Side-chain changes in a nanobody against holo-[acyl-carrier-protein] synthase

The target is holo-[acyl-carrier-protein] synthase from candidate division TM6 bacterium RIFCSPHIGHO2_12_FULL_32_22.

Target sequence: MQIKIGCDLVNIERFKKSLENGGNLFLEKIFSPEELKNRNKIESLAGLFAAKEATFKALDITTDNWLNIRILKQKSGKPYLILDSIDLNFEYSCDISISHDGIYALAFVTFLIRE

Starting nanobody, numbered sequentially along the chain: QVQLVESGGGLVQAGGSLRLSCAASGNISNILAMGWYRQTPGSQRELVATIPDMDNNEAGNTNYVDSVKGRFTISGDNAKNTVYLQMSSLKPEDTAVYYCNLLYTRRGYSGTYYYWGQGTQVTVSS

Predicted complex (target, then binder):
């Protein structure tokens, strides 16, 4: 049994600037259509970006996996993680929390991996 | 305890059809996603299709690998905690062990849980 943890803090203004500079190409590289469907605010997108960064850190995987990590919402609004095309031949549990306040967005991701 | 029971695999001629099913049971509060992966000997397990949010018969957030688009359809039955994979226009390249997987929540616990079935063989003869 192994615990893996990742966190990331995103400056919302810096993220906004990256989005302005990269336009739709930036969005499509990082986010799937499902992830964008109900997230129109910059704080929410920054939080989603932070959550993907936190996941890369927790799993020690490269940032060319942006679209292989999808963060969707349960009916309650609570986020959850789907890992696509990542070789996970084991069972796990995962929890994720995303927050923003002021000029920062923050995400934490935890994994408990069995076997 | 969670259990996944896969069925519907077998031998079929190229161009034929099969329907896989996978029923989940046990300590499940909500099913967040179910999916199908496949694996050939010597290769990594490959995503075939996923269906997040099983509240409707055809989820708007389904995902397919490009090689099966237009030929395979994933669907769910929330009342039976069951996912289906309708496979049409089968090719020898589709020969693999097909695994069901489950992403779910448990009552009284935080977070989500990820679980694999034992697999079912699909063999497509040329």
């Amino acid at each position: 049994m192994q615990i893996k943890i990742g966190c990331d803090l995103v400056n919302i203004e810096r993220f906004k600037k990256s989005l302005e500079n990269g336009g739709n190409l930036f969005l499509e590289k990082i986010f799937s259509p499902e992830e964008l469907k109900n997230r129109n605010k910059i704080e929410s997108l920054a939080g989603l970006f932070a959550a993907k960064e936190a996941t890369f850190k927790a799993l020690d995987i490269t940032t060319d996996n942006w679209l292989n990590i999808r963060i969707l919402k349960q009916k309650s609004g609570k986020p959850y993680l789907i890992l696509d095309s990542i070789d996970l031949n084991f069972e796990y549990s995962c929890d994720i929390s995303i927050s923003h306040d002021g000029i920062y967005a923050l995400a934490f991701v935890t994994f408990l991996i069995r076997e | 305890q969670v259990q996944l029971v896969e069925s519907g695999g077998g031998l079929v001629q190229a161009g034929g059809s099969l329907r896989l099913s996978c029923a989940a049971s046990g300590n499940i509060s909500n099913i967040l996603a179910m999916g199908w992966y496949r694996q050939t000997p010597g290769s990594q397990r490959e995503l075939v299709a996923t269906i997040p949010d099983m509240d409707n018969n055809e989820a708007g957030n389904t995902n397919y690998v490009d090689s099966v688009k237009g030929r395979f359809t994933i669907s769910g039955d929330n009342a039976k905690n069951t996912v289906y994979l309708q496979m049409s226009s089968l090719k020898p390249e589709d020969t693999a062990v097909y695994y069901c997987n489950l992403l779910y929540t448990r009552r009284g616990y935080s977070g989500t849980y990820y679980y694999w079935g034992q697999g079912t063989q699909v063999t497509v003869s040329s």

Nothing here is measured; every structure and every effect on binding is a computed prediction.

1. With T105Y and T112V in CDR3, the binder is predicted to fall far below the starting design, which is the first template. In the template, T105 only grazes target Q74, while T112 hydrogen-bonds to the backbone of target C94 through both its main chain and its hydroxyl. Valine lacks that hydroxyl, and tyrosine needs much more room than threonine. The mutant cannot be placed reliably on the target, however, so neither explanation can be checked.

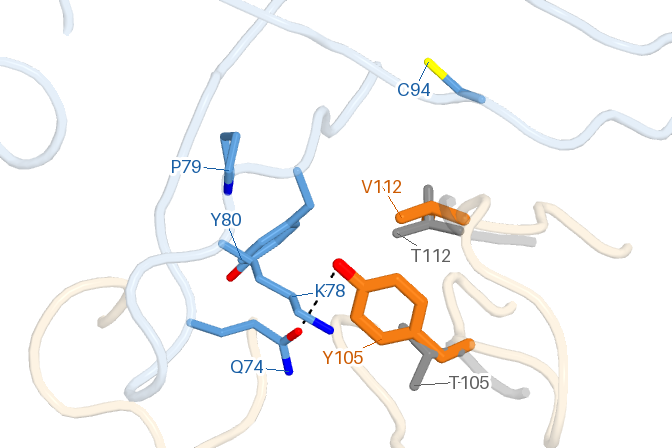
T105Y and T112V near target Q74, Y80 and C94, with old side chains in gray, new ones in orange and target residues in blue. In every panel, a dashed line is a polar contact in that particular model; the discussion ignores those that don't recur across predictions.

2. For the CDR3 changes L103F and T112S, the computed outcome is strongly negative for binding. L103 rests against target Y80, and phenylalanine puts a larger, rigid ring in its place. Serine keeps the hydroxyl of T112 but lacks the branching that favors an extended backbone. Again no dependable binding geometry emerges, leaving the cause open and the template unchanged.

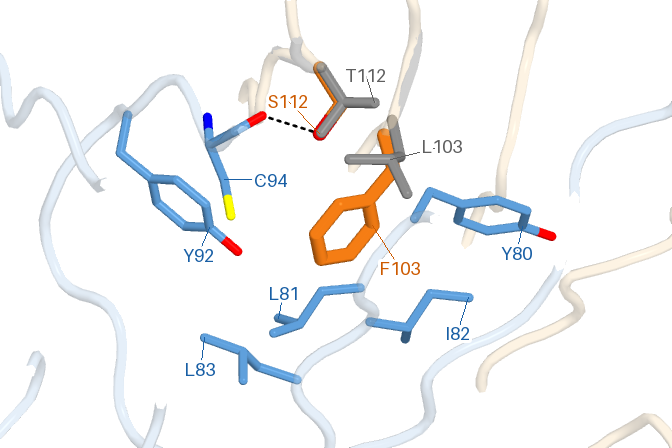
L103F and T112S near target Y80, I82 and C94.

3. P52W in CDR2, together with L103Y, is expected to raise affinity for the target. P52 makes no lasting contact, whereas the broad indole of W52 reaches target E34, in a helix, and L72, in a strand. Y103 trades the contact with target Y80 for one with I82 and hydrogen-bonds to the backbone of target L83. Binder Y37 also bonds to that backbone, and binder R45 forms a salt bridge with target D87. Added buried surface and hydrogen bonding plausibly explain the gain, and this mutant becomes the template.

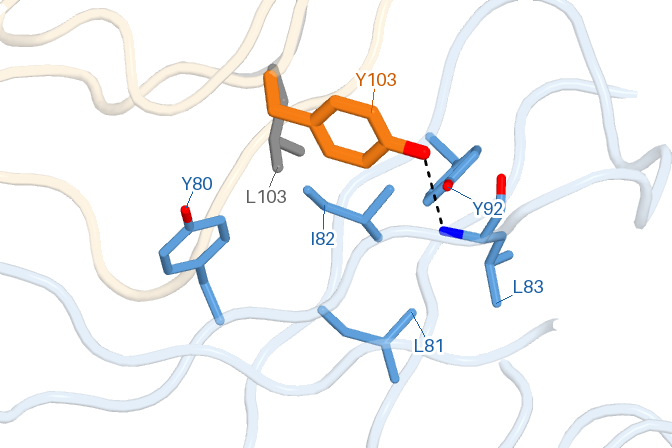
L103Y beside target Y80, I82 and L83.

4. Upon the CDR3 changes G111P and Y114M, the complex is predicted to form more readily. Proline gives up the glycine's backbone hydrogen bond to target D95 but lies against target S93, and its ring may stiffen the loop in a useful shape. M114 loses the tyrosine's contact with target F90, yet keeps both the side-chain contact and the backbone pairing with target Y92. Binder Y109 also engages target Q74 and K78. Both changes enter the template, though their separate shares are unknown.

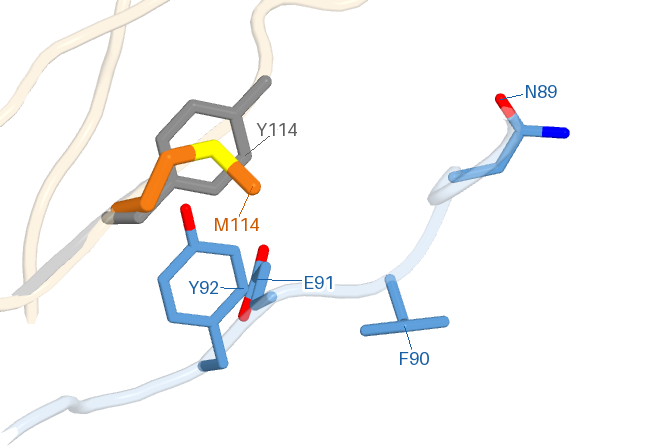
Y114M beside target F90 and Y92.

5. Engineered into the template, the reversions Y103L and M114Y roughly preserve predicted binding. L103 returns to target Y80, giving up target I82 and the bond to L83. Y114 keeps the pairing with target Y92 and adds contact with target L88. Binder W52 now reaches target I82, which may compensate for the smaller residue at 103. With no clear gain, the template keeps Y103 and M114.

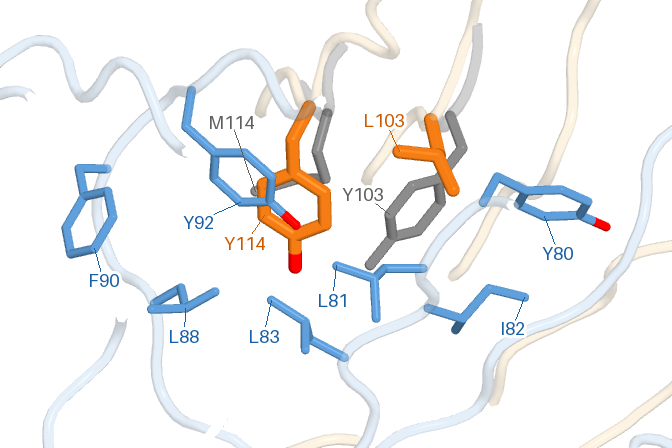
Y103L and M114Y among target Y80, I82, L88 and Y92.

6. L32I in CDR1 with Y103R, compared with the template, is predicted to reduce affinity greatly. I32 still touches target Q74 and Y80 but lacks the backbone hydrogen bond that L32 makes to Y80. R103 reproduces the tyrosine's contacts with target I82 and L83, while binder T112 loses touch with target Y80. So few differences hardly account for so large a drop. Branching close to the backbone at 32, or a charge against a nonpolar surface at 103, may be responsible.

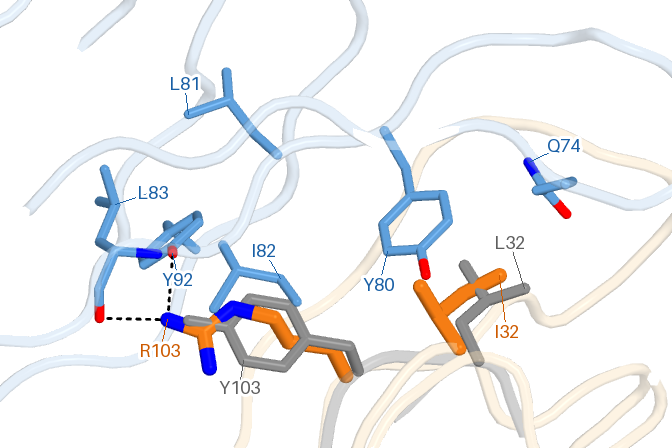
L32I and Y103R near target Q74, Y80, I82 and L83.

7. With W52R and D55Y in CDR2, the modelled binder underperforms the template. R52 forms a salt bridge with target E34, but it abandons target L72 and brings a positive charge close to target R70. Y55 loses the aspartate's salt bridge with target K75 and finds no stable partner. Both changes appear poorly matched to a patch bearing basic residues, and neither is kept.

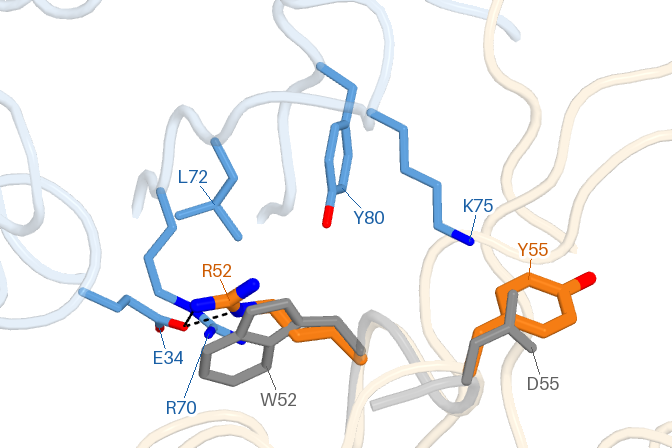
W52R and D55Y near target E34, R70, L72 and K75.

8. For S110R and Y113N in CDR3, the computed outcome is sharply negative for binding. In the template, S110 sits at the edge of contact with target K78 and D95, and Y113 lies against target S93. Arginine could crowd the site or repel the lysine, and asparagine favors an extended strand less than tyrosine does. These remain guesses, because the mutant yields no trustworthy bound structure. The template stands.

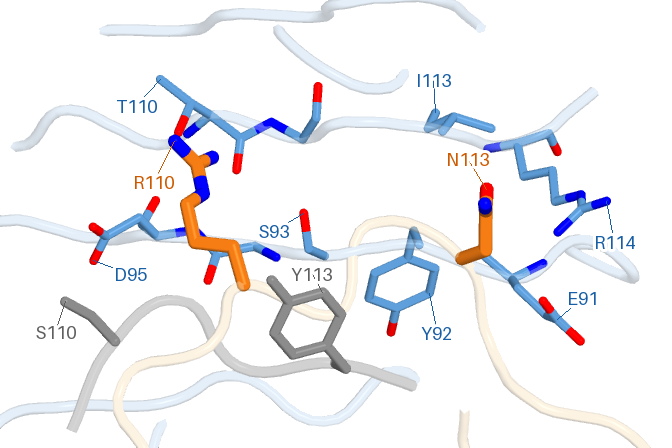
S110R and Y113N, superimposed on the template's pose, near target S93, C94 and D95.

9. L32I with T112L in the binder is expected to lower affinity severely. I32 again lacks the backbone bond to target Y80. Binder L112 still touches that tyrosine and pairs with the main chain of target C94, but it cannot make the threonine's side-chain hydrogen bond. L32I has now appeared in two large losses, which casts suspicion on it, although it is not tested alone. Both changes are dropped.

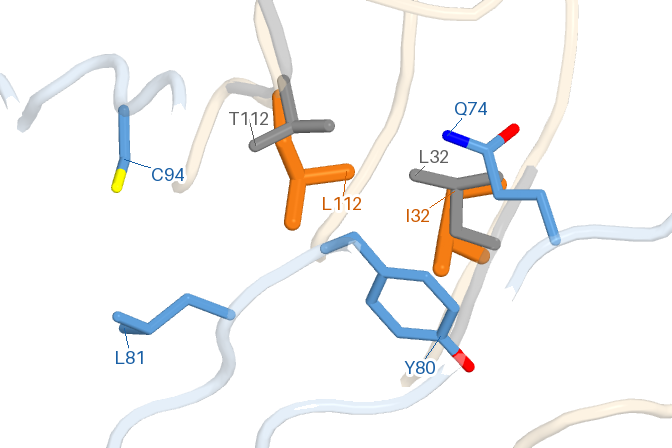
L32I and T112L near target Q74, Y80 and C94.

10. Upon Y113I and Y115I in CDR3, the complex is predicted to form more readily. I113 only brushes target Y92 and S93, while I115 keeps the contact with target E91. Binder Y109 moves from target Q74 and K78 to lie against and hydrogen-bond with target S93, and the backbone of binder S110 bonds to K78. The isoleucines add little contact themselves. They may instead favor the extended shape in which CDR3 pairs with the target strand, or make room for Y109. This mutant becomes the template.

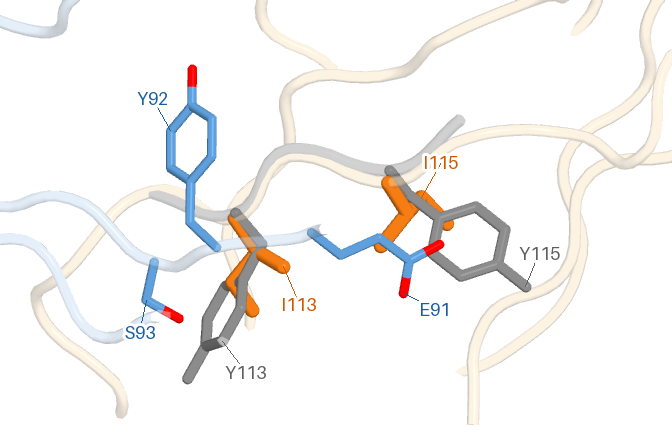
Y113I and Y115I along target E91, Y92 and S93.

11. Engineered into this template, the reversions P111G and I115Y loosen predicted binding. P111 covers target S93, C94 and D95, whereas glycine makes only faint contact in this region. Y115 touches target E91 much as isoleucine does. Hydrogen bonds from binder S110 to target K78 and from binder W116 to target E91 disappear. A more flexible loop that covers less surface is a reasonable explanation, so P111 and I115 stay.

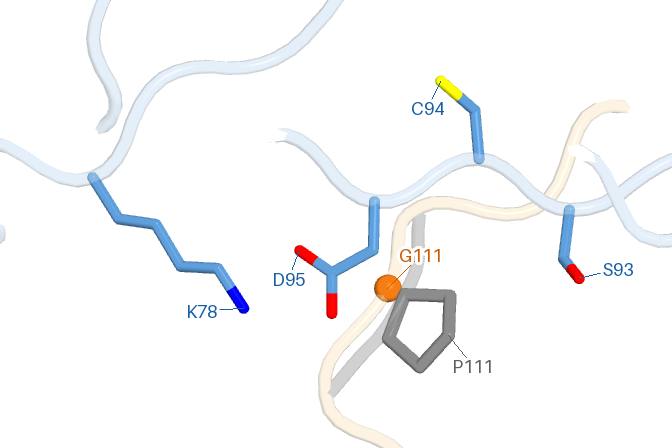
P111G beside target K78, S93, C94 and D95.

12. T112V with I113L, compared with the template, is predicted to preserve affinity. V112 loses the side-chain hydrogen bond to target C94 but keeps the main-chain pairing, and L113 makes fuller contact with target S93. The hydroxyl at 112 thus seems dispensable in this setting, which makes its loss a doubtful explanation for mutant 1. The template is retained.

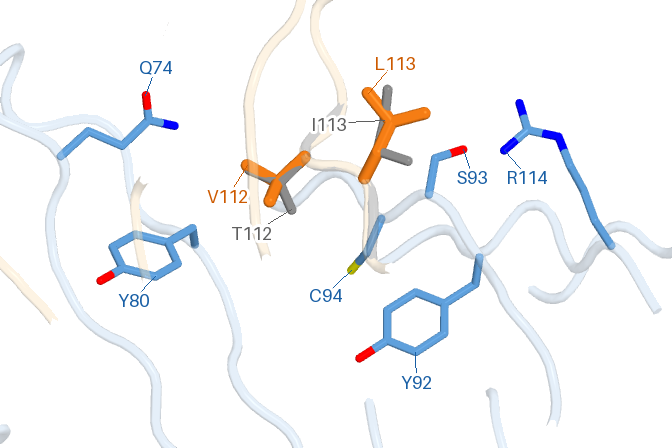
T112V and I113L near target Y92, S93 and C94.

13. With Y103S and I115F in place, the binder is predicted to underperform the template. Y103 by now touches target I82 and hydrogen-bonds to both target Y92 and the backbone of L83. Serine also has a hydroxyl, but it is too short to reach these partners. F115 maintains the contact with target E91. The vacated space at 103 is the likelier cause, and neither change is adopted.

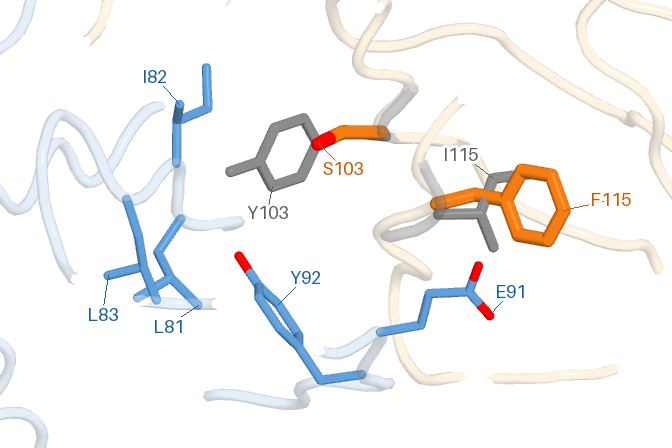
Y103S and I115F near target I82, L83, E91 and Y92.

14. For Y103L and M114Y, now made in the isoleucine-bearing template, the computed outcome is negative for binding. L103 shifts to target Y80 and forfeits both hydrogen bonds, while Y114 keeps the contacts with target Y92. Binder Y109 also leaves target S93, and binder S110 loses its backbone bond to target K78. The same pair is neutral in mutant 5, so its effect depends on the surrounding sequence, perhaps because this template has those additional contacts to lose. The template is unchanged.

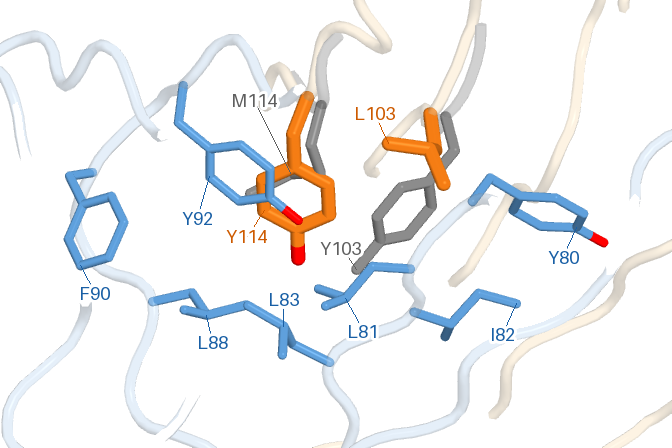
Y103L and M114Y among target Y80, I82, L83 and Y92.

15. D55R with Y103F in the binder is expected to lower affinity. R55 still lies against target K75, but a salt bridge becomes a meeting of like charges. F103 retains contact with target I82 and, lacking a hydroxyl, loses the bonds to target L83 and Y92. Either loss could explain the result, and both changes are discarded.

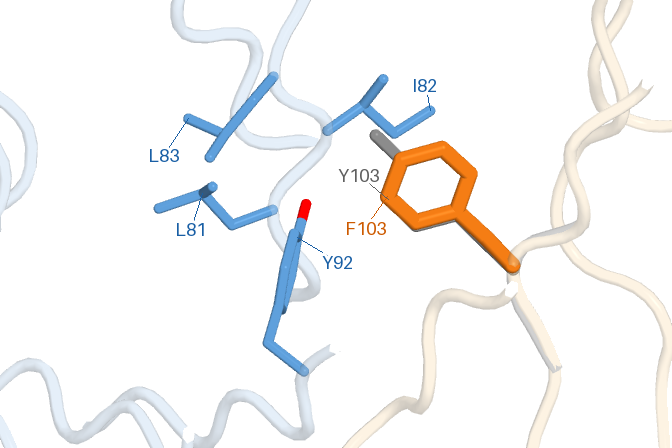
Y103F beside target I82, L83 and Y92.

16. Upon D55E and Y103W, the complex is predicted to form about as readily as before. E55 keeps the negative charge and the salt bridge with target K75. W103 covers target I82 and hydrogen-bonds to target Y92, though not to L83, and binder W52 gains contact with I82. An acid at 55 and an aromatic hydrogen-bond donor at 103 seem to serve as well as the residues they replace, which the template keeps.

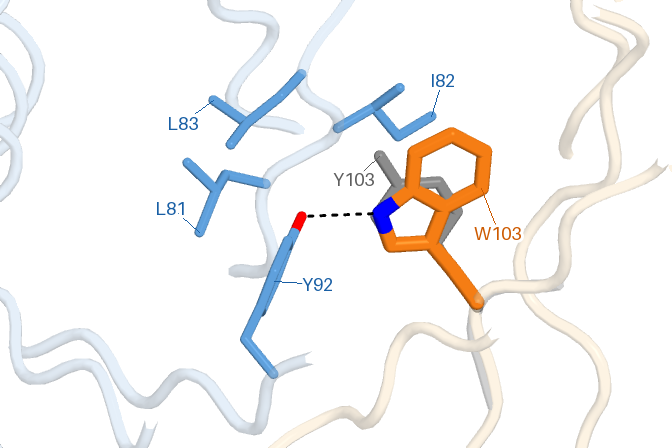
Y103W beside target I82, L83 and Y92.

17. Engineered into the template, Y103F and S110G greatly loosen predicted binding. F103 again lacks both hydrogen bonds. G110 keeps its backbone bond to target K78 but loses the serine's side-chain bonds to target K78 and D95. Binder Y109 also leaves target S93, and binder P111 leaves target C94. The drop exceeds that of mutant 15, suggesting that the serine helps hold this loop in place. Neither change is kept.

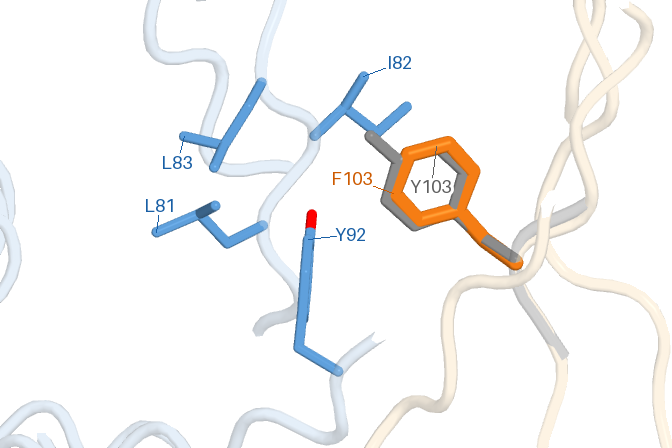
Y103F near target L81, I82, L83 and Y92.

18. T105G with I115R, compared with the template, is predicted to leave affinity about the same. Glycine removes only a marginal contact with target Q74. R115 keeps the contact with target E91 and adds a salt bridge to it. The bridge brings no evident net gain, perhaps because water competes for both charges, and the template stands.

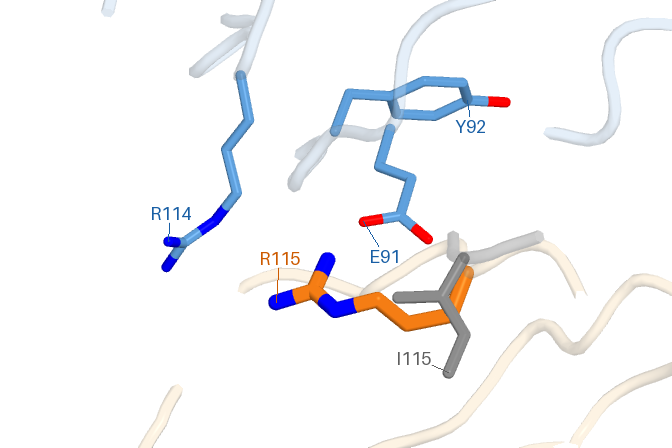
I115R near target E91, Y92 and R114.

The best design overall is mutant 10, which carries P52W, L103Y, G111P, Y113I, Y114M and Y115I. Its interface is modelled with confidence, and it is predicted to bind far better than the starting nanobody.

Final sequence: QVQLVESGGGLVQAGGSLRLSCAASGNISNILAMGWYRQTPGSQRELVATIWDMDNNEAGNTNYVDSVKGRFTISGDNAKNTVYLQMSSLKPEDTAVYYCNLYYTRRGYSPTIMIWGQGTQVTVSS

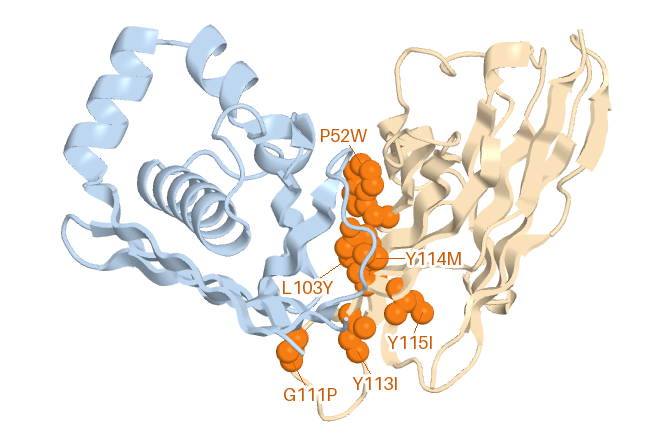
The final complex, with the target in pale blue, the binder in pale orange and the side chains that differ from the start as orange spheres.

The predictions favor a CDR3 that runs along the target strand from Y92 to D95, with binder 112 and 114 pairing backbone to backbone with target C94 and Y92. Around this pairing they favor a small hydrogen-bonding serine at binder 110, proline at 111, threonine or valine at 112, and aliphatic residues at 113 and 114. Binder 115, facing target E91, accepts isoleucine or arginine.

On the neighboring surface, the predictions favor tyrosine or tryptophan at binder 103 to cover target I82 and hydrogen-bond with target Y92. They also favor tryptophan at binder 52 against target E34 and L72, an acid at 55 opposite target K75, and leucine at 32 against target Q74 and Y80.

Changes to avoid include positive charge at binder 52 or 55, serine, phenylalanine or arginine at 103, isoleucine at 32, glycine or arginine at 110, and glycine at 111. Every change is tested with a partner, so these preferences are inferences from pairs, and they may shift with the surrounding sequence.